Design review of a minibinder against a Nostoc winged helix-turn-helix protein

The target was a winged helix-turn-helix domain-containing protein from an unclassified Nostoc, possibly a single domain of it: MSWSLLQQNRKEKALLLESEQKRLQLVLLELIEQNAGRITVLQLAKKAEISTQLAKQYLDEKAKELNANFEVNEEGNVLYHFS

The starting design was a 94-residue minibinder: MSLKIDEKEAKRGLKIVKKGWEKNPEDFPGPPPDLSPKRFEELAKRFEENLDEGVKLVKKRLEEKEKEGYSRKSFNSNAAPVLVFDALIELLKQ

Co-folded model of the target and the binder:
């Protein structure tokens, strides 16, 4: 792979990451509105069509940024509560 | 204060955490601890067998969180499982 093609691939990957971050944020905000702020990893993973591992990383980061509380319901499900 | 953790609430919280950890350990917040299912069971058993000490640890952790700026007003009766999980992770560090 030539140097020029390698640099172009890196640029395209970085742009995809920025676009992906904006997409995930819009999906998360929609889920917050639809679920009264209580979000599961699975809900995000399904709606955003991403792995559960990536969804958890994103929710952990956003929970720190937005000061979300964690809950575990009686069914044993972990919820991120964004107020 | 809207939240009070006693032995009954800590035991209920532990039961819920055990169910949640068994179902989806990866869903719990934070980076994954070095905590195998077997080791989690050992910590949970230790907590349950020494419930009075577990409640003291939860209360100590709450005081530390308040010094860091966390508000106890945001904790309700559904917070017990999260507080118990925090205490279990603290025991793992010891």
């Amino acid at each position: 792979m030539s140097w020029s093609l390698l640099q172009q691939n890196r640029k395209e990957k970085a742009l995809l990451l920025e676009s992906e971050q904006k997409r995930l944020q819009l999906v998360l905000l929609e889920l917050i509105e639809q679920n009264a702020g209580r979000i599961t990893v699975l809900q995000l993973a399904k709606k955003a069509e991403i792995s559960t591992q990536l969804a958890k990383q994103y929710l952990d980061e956003k929970a720190k940024e937005l000061n979300a509380n964690f809950e575990v319901n009686e069914e044993g499900n972990v919820l991120y509560h964004f107020s | 204060m809207s939240l009070k953790i006693d032995e009954k609430e800590a035991k209920r919280g532990l039961k819920i955490v055990k169910k949640g950890w068994e179902k989806n350990p990866e869903d719990f917040p934070g980076p994954p601890p070095d905590l195998s299912p077997k080791r989690f069971e050992e910590l949970a058993k230790r907590f349950e067998e020494n419930l009075d000490e577990g409640v003291k640890l939860v209360k100590k952790r709450l005081e530390e969180k308040e010094k860091e700026g966390y508000s106890r007003k945001s904790f309700n009766s559904n917070a017990a499982p999260v507080l118990v999980f925090d205490a279990l992770i603290e025991l793992l560090k010891q």

All structures here were modelled, so every effect on binding is a prediction, not a measurement.

The site centred on the target's strands and connecting turn from Asn69 to His81, with helical residues Val41, Lys56 and Asp60 alongside. At the start, the binder's first helix set Ile16 against target Val72, while its Lys19 and Lys23 hydrogen-bonded to the turn. The binder loop from Asp27 to Gly30 reached target Val41, Lys56, Asp60, Phe70 and Val78. In the binder's fourth helix, Pro81 and Val82 lay along target Phe70 to Val72.

In round 1, p.Phe28His was worth a look because it impaired predicted binding. Binder Phe28 had rested on target Val78, with its backbone hydrogen-bonded to target Lys56, and the variant could not be placed reliably. The smaller, more polar histidine probably suited that hydrophobic spot less well.

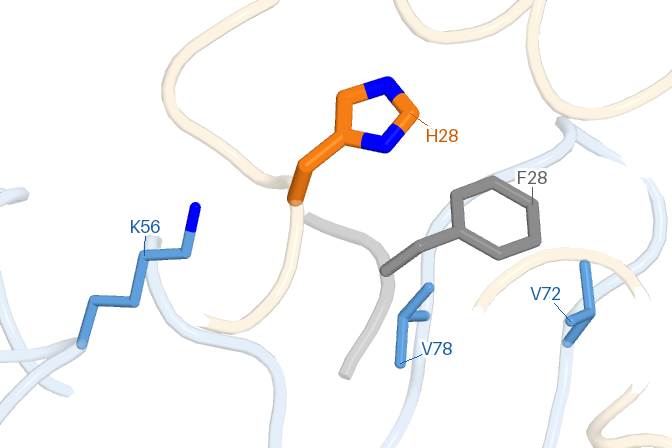
Binder p.Phe28His, with the old side chain in gray, the new one in orange, and target Lys56, Val72 and Val78 in blue. These views use one predicted model apiece and draw its polar contacts as dashes; the text goes by what most predictions agree on, which may be fewer bonds.

Round 2 set p.Lys19Asn/p.Pro81Leu against the starting design, and its predicted binding was inferior. Binder Lys19 had hydrogen-bonded to the backbone of target Glu74, and binder Pro81 had touched target Val72. Asparagine may have been too short or leucine too bulky, but no dependable pose emerged to show which.

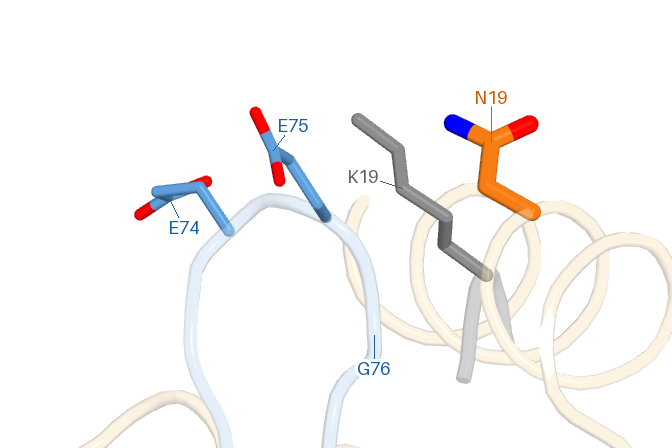
Binder p.Lys19Asn beside target Glu74, Glu75 and Gly76.

For p.Glu26Gln, in round 3, predicted binding was steady. This binder loop residue grazed target Lys56 as glutamate, and target Val41, Thr52 and Lys56 as glutamine. Its charge seemed to matter little at the rim of the site, and the mutation was not kept.

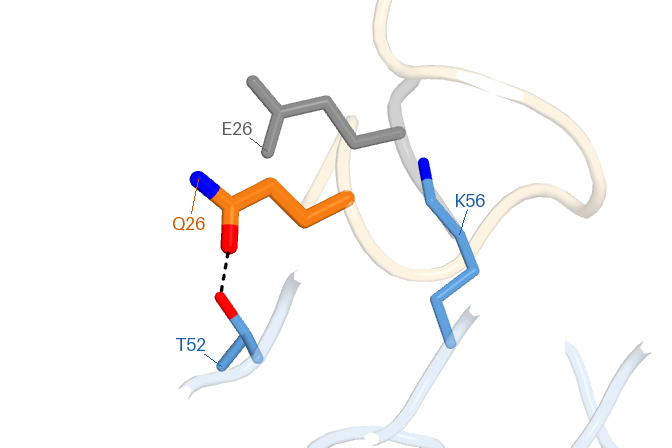
Binder p.Glu26Gln near target Thr52 and Lys56.

In terms of predicted binding, round 4's p.Glu26Asp/p.Phe28Met was neither a gain nor a loss, and it was set aside. Binder Asp26 met target Thr52, and binder Met28 retained the contacts with target Lys56 and Val78, suggesting that another hydrophobic side chain could serve there. Added packing around target Val78 may have offset the first helix's lost hydrogen bonds to the backbone of the turn.

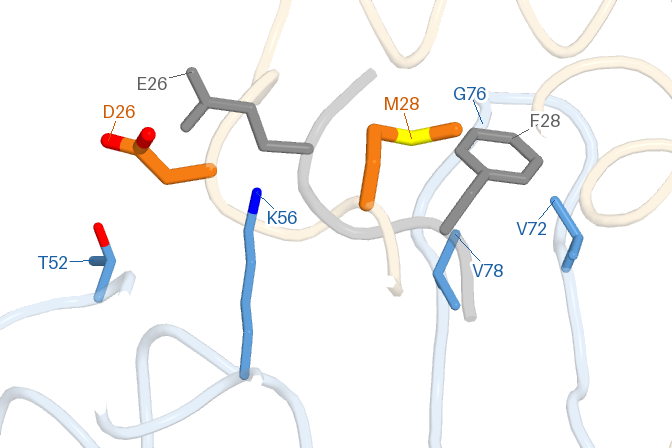
Binder p.Glu26Asp/p.Phe28Met with target Thr52, Lys56 and Val78.

Round 5's p.Lys23Phe/p.Pro81Leu impaired modelled binding and left no trustworthy pose. Binder Lys23 had hydrogen-bonded to target Asn77 and the backbone of target Glu75, which a phenyl ring cannot do. Leucine at binder position 81 had now featured in two losses, though never alone.

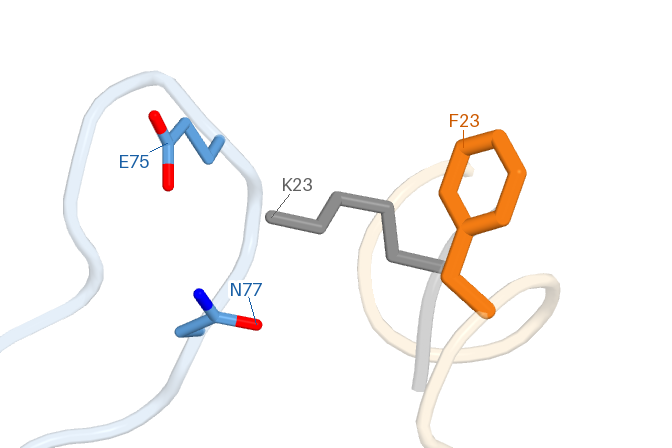
Binder p.Lys23Phe beside target Glu75 and Asn77.

When round 6 compared p.Asp27Phe/p.Phe28Leu with the starting design, predicted binding was indistinguishable, and neither mutation was kept. Binder Phe27 stayed on target Val41 and traded target Val78 for Thr52. Binder Leu28 held its backbone bond to target Lys56 but left target Val78, which binder Pro29 and Val82 took up, perhaps in compensation.

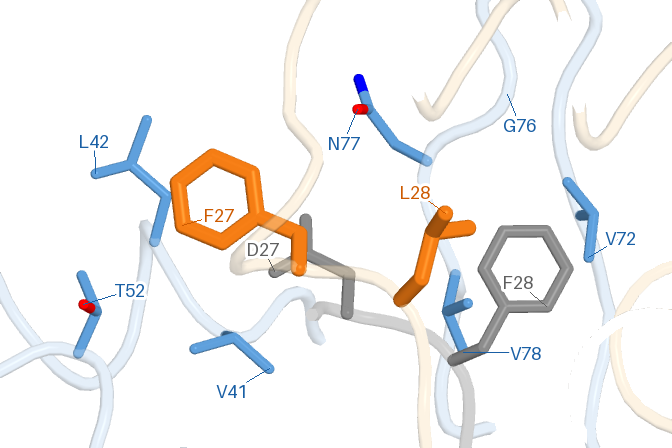
Binder p.Asp27Phe/p.Phe28Leu with target Val41, Thr52 and Val78.

For p.Gly30Asn, in round 7, predicted binding was higher, and this became the best design so far. The contacts did not explain why. The backbone of binder Gly30 had hydrogen-bonded to target Lys56 and Asp60, whereas asparagine made no lasting contact, and binder Phe28 lost its bond to target Lys56 too. Replacing glycine may have restrained the loop.

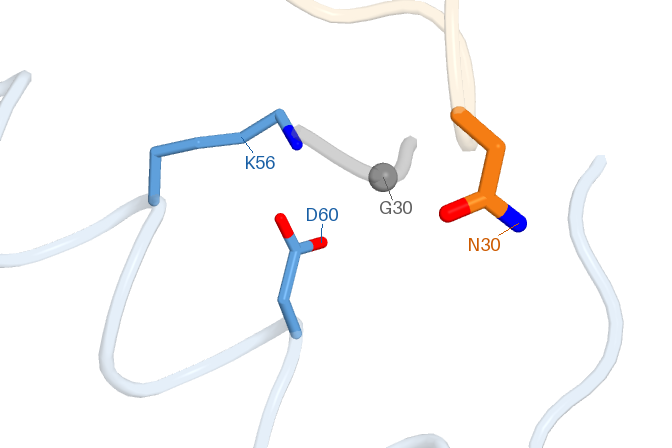
Binder p.Gly30Asn near target Lys56 and Asp60.

Round 8's p.Gly20Ala/p.Asn78Leu brought neither a gain nor a loss in predicted binding and was not adopted. Binder Ala20 settled against target Gly76, which glycine had only brushed. In the binder's fourth helix, Leu78 kept asparagine's contact with target Glu71, added target Asn73 and preserved the backbone-to-backbone hydrogen bond with target Val72.

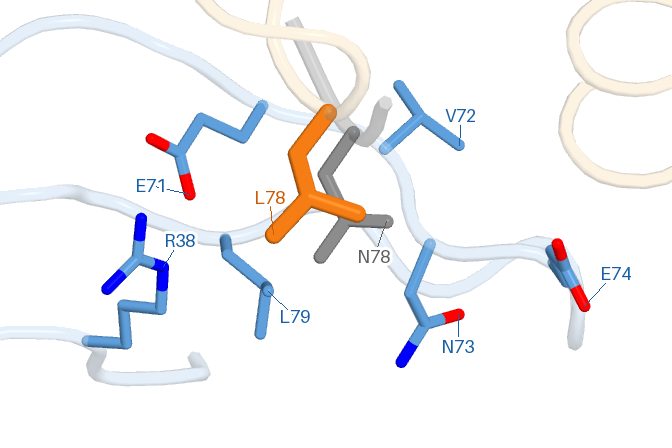
Binder p.Asn78Leu beside target Glu71, Val72 and Asn73.

In round 9, p.Pro29Ser/p.Tyr70Val deserved attention because it severely impaired predicted binding. Binder Pro29 had leaned on target Phe70, and binder Tyr70 on target Asn69. Both loops lost a ring that had supplied packing, and either loss could explain why the variant found no convincing position.

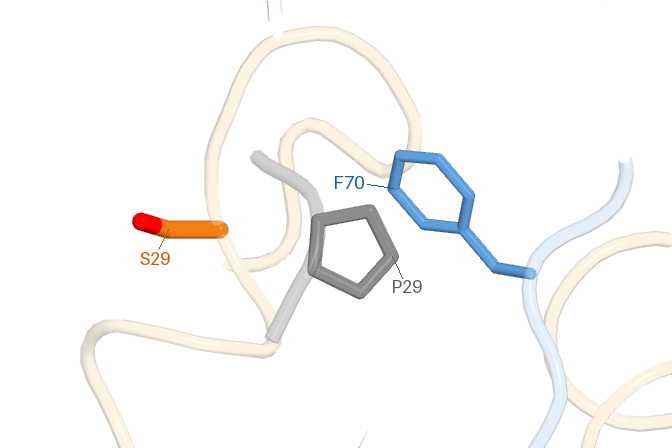
Binder p.Pro29Ser beside target Phe70.

Round 10 set p.Gly20Ala alone against the best design so far, and computed binding was indistinguishable. The new methyl group again met target Gly76, while binder Phe28 slipped off target Val72. The exchange appeared roughly even, and glycine stayed.

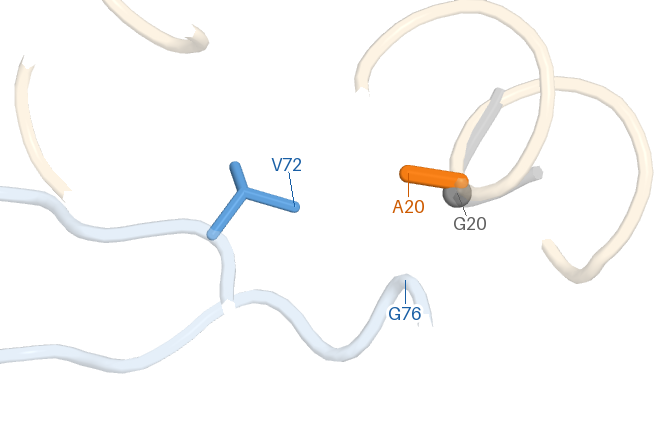
Binder p.Gly20Ala near target Val72 and Gly76.

For p.Phe28Arg/p.Asn78Phe, in round 11, predicted binding was far lower, with no reliable pose. Binder Phe28 had covered target Val72 and Val78, where a charge would probably be costly, in keeping with the histidine result. A rigid ring at binder position 78 might also have disturbed the backbone pairing with target Val72.

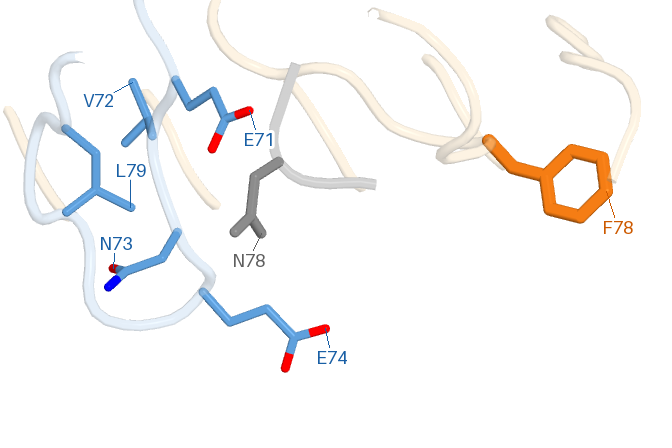
Binder p.Asn78Phe, laid onto the earlier design's pose, with target Glu71, Val72 and Asn73.

In terms of predicted binding, round 12's p.Ile16Trp/p.Gly20Ala was an improvement, and both mutations were carried forward. Binder Trp16 kept isoleucine's contacts with target Val72 and Glu74 and extended to target Asn73, while binder Ala20 and Lys23 closed on target Gly76. Since alanine alone had been neutral, the broad indole ring probably made the difference, possibly with alanine's help.

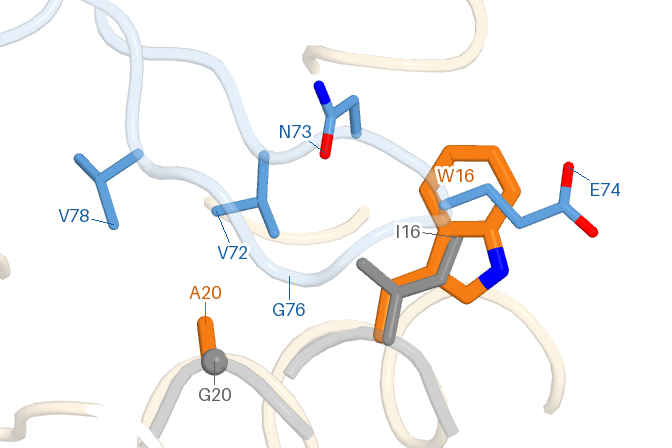
Binder p.Ile16Trp/p.Gly20Ala with target Val72, Asn73, Glu74 and Gly76.

Round 13's p.Ser74Asn/p.Ala79Gly was notable because it sharply impaired modelled binding. Binder Ser74 had only skimmed target Asn69, and binder Ala79 target Phe70 and Glu71, so the contacts did little to explain why the pose became uncertain. Glycine may have loosened the fourth helix, or asparagine crowded the loop before it.

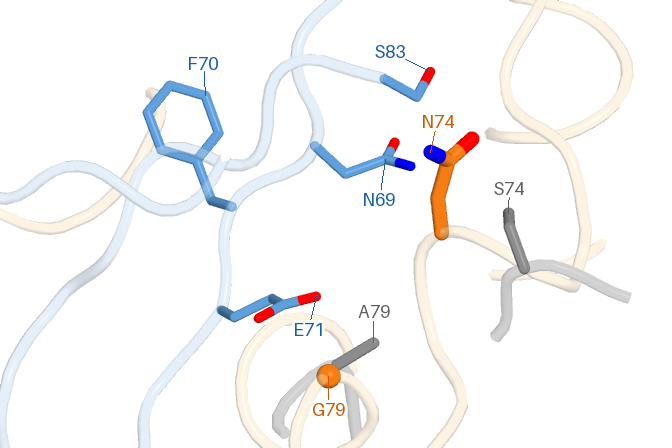
Binder p.Ser74Asn/p.Ala79Gly, laid onto the earlier design's pose, with target Asn69, Phe70 and Glu71.

Set against the best design so far in round 14, p.Lys19Phe/p.Pro81Ser was far inferior in predicted binding. Binder Phe19 still lay on target Glu75 and Gly76 but lacked lysine's bond to the backbone of target Glu74. Binder Ser81 gained a hydrogen bond to the backbone of target Val72, yet binder Asn78 lost its backbone pairing there, and binder Asn76 its bond to target Glu71. The new contacts apparently could not replace the old ones.

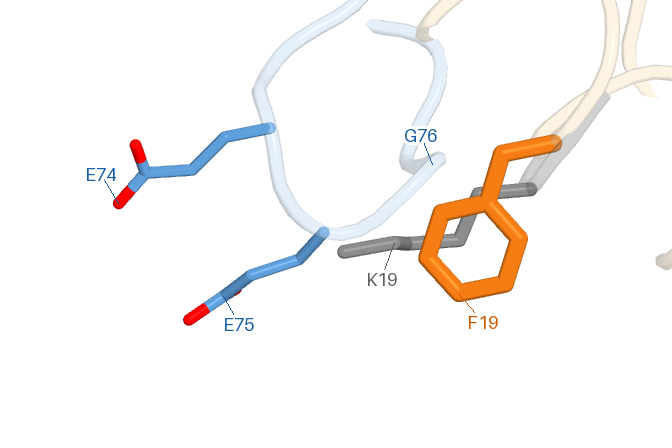
Binder p.Lys19Phe beside target Glu74, Glu75 and Gly76.

For p.Pro31Glu/p.Tyr70His, in round 15, predicted binding was higher, and both were kept. Binder Tyr70 had merely touched target Asn67 and Asn69, whereas histidine, which can donate and accept hydrogen bonds, bonded to both. Binder position 31 had no stable target contact before or after, but neighbouring Asn30 gained backbone bonds to target Lys56 and Asp60. Either mutation could have contributed.

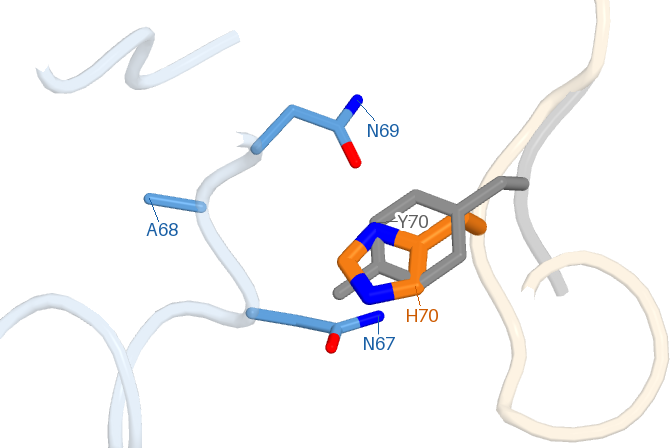
Binder p.Tyr70His beside target Asn67, Ala68 and Asn69.

Round 16's p.Glu22Ala/p.Asp27Leu was a step forward in predicted binding and became the best design so far. Binder Asp27 had lain against target Val78, and leucine moved to target Val41, a plausible hydrophobic match. Binder position 22 made no persistent target contact in either form, but both mutations removed a negative charge, and their effects were not separated.

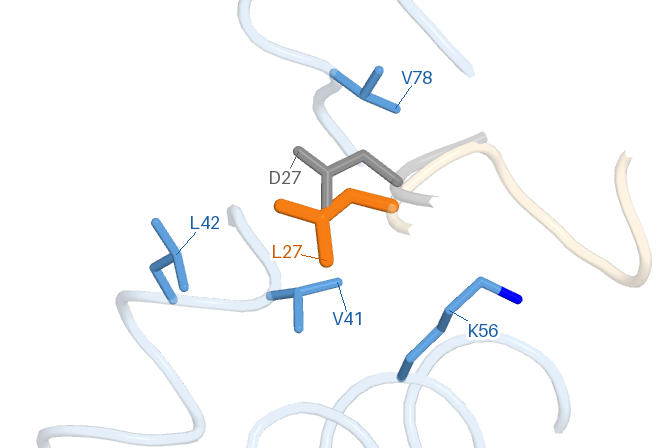
Binder p.Asp27Leu with target Val41, Leu42, Lys56 and Val78.

In round 17, p.Asn24Gly/p.Asn78Leu did not move predicted binding and was dropped. Binder position 24, in a loop, had no regular partner on the target either way. Binder Leu78 kept the backbone pairing with target Val72 and reached target Arg38, but binder Lys19 and Ala20 gave up some packing, which may have cancelled any benefit.

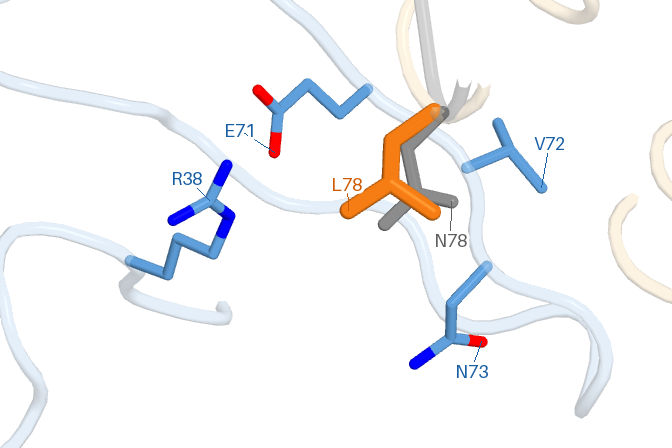
Binder p.Asn78Leu with target Arg38, Glu71, Val72 and Asn73.

Round 18 compared p.His70Tyr/p.Asn78Leu with the best design so far and found its predicted binding far inferior. Binder Tyr70 touched target Asn67 and Asn69 without histidine's hydrogen bonds, and binder Ser74 lost its bond to target Asn69. Binder Leu78 made the same contacts as in the neutral round 17, so the loss of histidine was the likelier cause, though it was not tested alone.

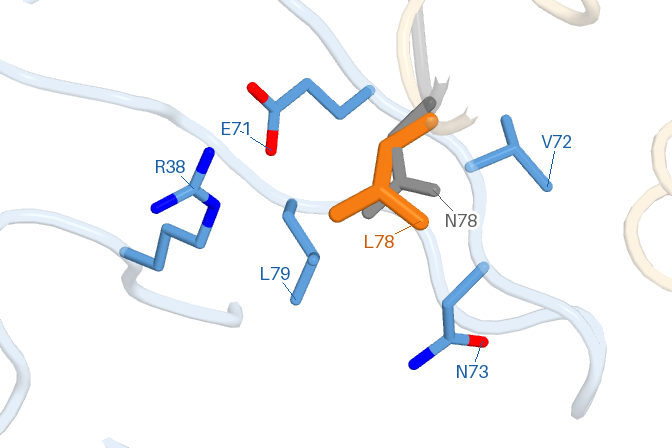
Binder p.Asn78Leu among target Arg38, Glu71, Val72, Asn73 and Leu79.

For p.Pro29Arg/p.His70Tyr, in round 19, predicted binding was much lower. Binder Pro29 had nestled against target Phe70 and Val78, whereas arginine held no contact, and binder Phe28 came away from target Lys56 and Val78. Binder Tyr70 lost the hydrogen bonds and scarcely reached target Asn69. Both loops seemed to suffer, so neither mutation could be singled out.

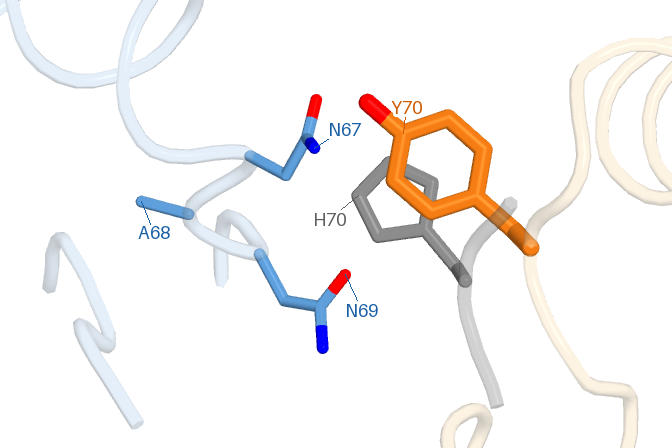
Binder p.His70Tyr near target Asn67, Ala68 and Asn69.

The best design overall came from round 16 and carried p.Ile16Trp/p.Gly20Ala/p.Glu22Ala/p.Asp27Leu/p.Gly30Asn/p.Pro31Glu/p.Tyr70His. Its predicted binding was far better than that of the starting design, and its interface was modelled with confidence.

Its sequence was: MSLKIDEKEAKRGLKWVKKAWAKNPELFPNEPPDLSPKRFEELAKRFEENLDEGVKLVKKRLEEKEKEGHSRKSFNSNAAPVLVFDALIELLKQ

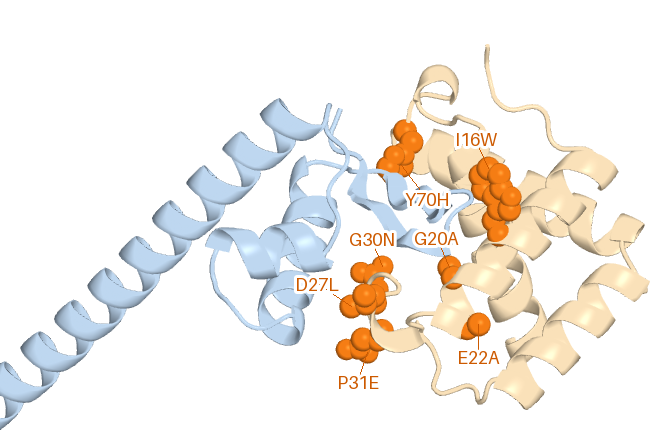
The whole final complex, with the target in pale blue, the binder in pale orange and the side chains that differ from the start as orange spheres.

Along target Val72 to Asn77, the predictions favored a first helix with a broad aromatic at binder position 16, accompanied by alanine at 20, and long hydrogen-bond donors, here lysines, at 19 and 23. Over target Val41, Phe70 and Val78, they favored the hydrophobic binder loop of Leu27, Phe28 and Pro29, followed by asparagine rather than glycine at 30. In the final model, that loop's backbone bonded to target Lys56 and Asp60. Target Asn67 and Asn69 appeared to prefer compact polar partners, binder His70 and Ser74. In the fourth helix, the favored designs kept binder Pro81 and Val82 against the target strand and paired the backbone of binder position 78 with target Val72, which asparagine and leucine both allowed.

The predictions argued against polar or charged side chains at binder positions 28 and 29, replacing its Lys19, Lys23 or Pro81, and returning to tyrosine at 70. Asparagine at binder position 74, phenylalanine at 78 and glycine at 79 also accompanied large predicted losses. Apart from histidine at 28, each of these warnings came from paired mutations, so the blame on any one residue remained an inference.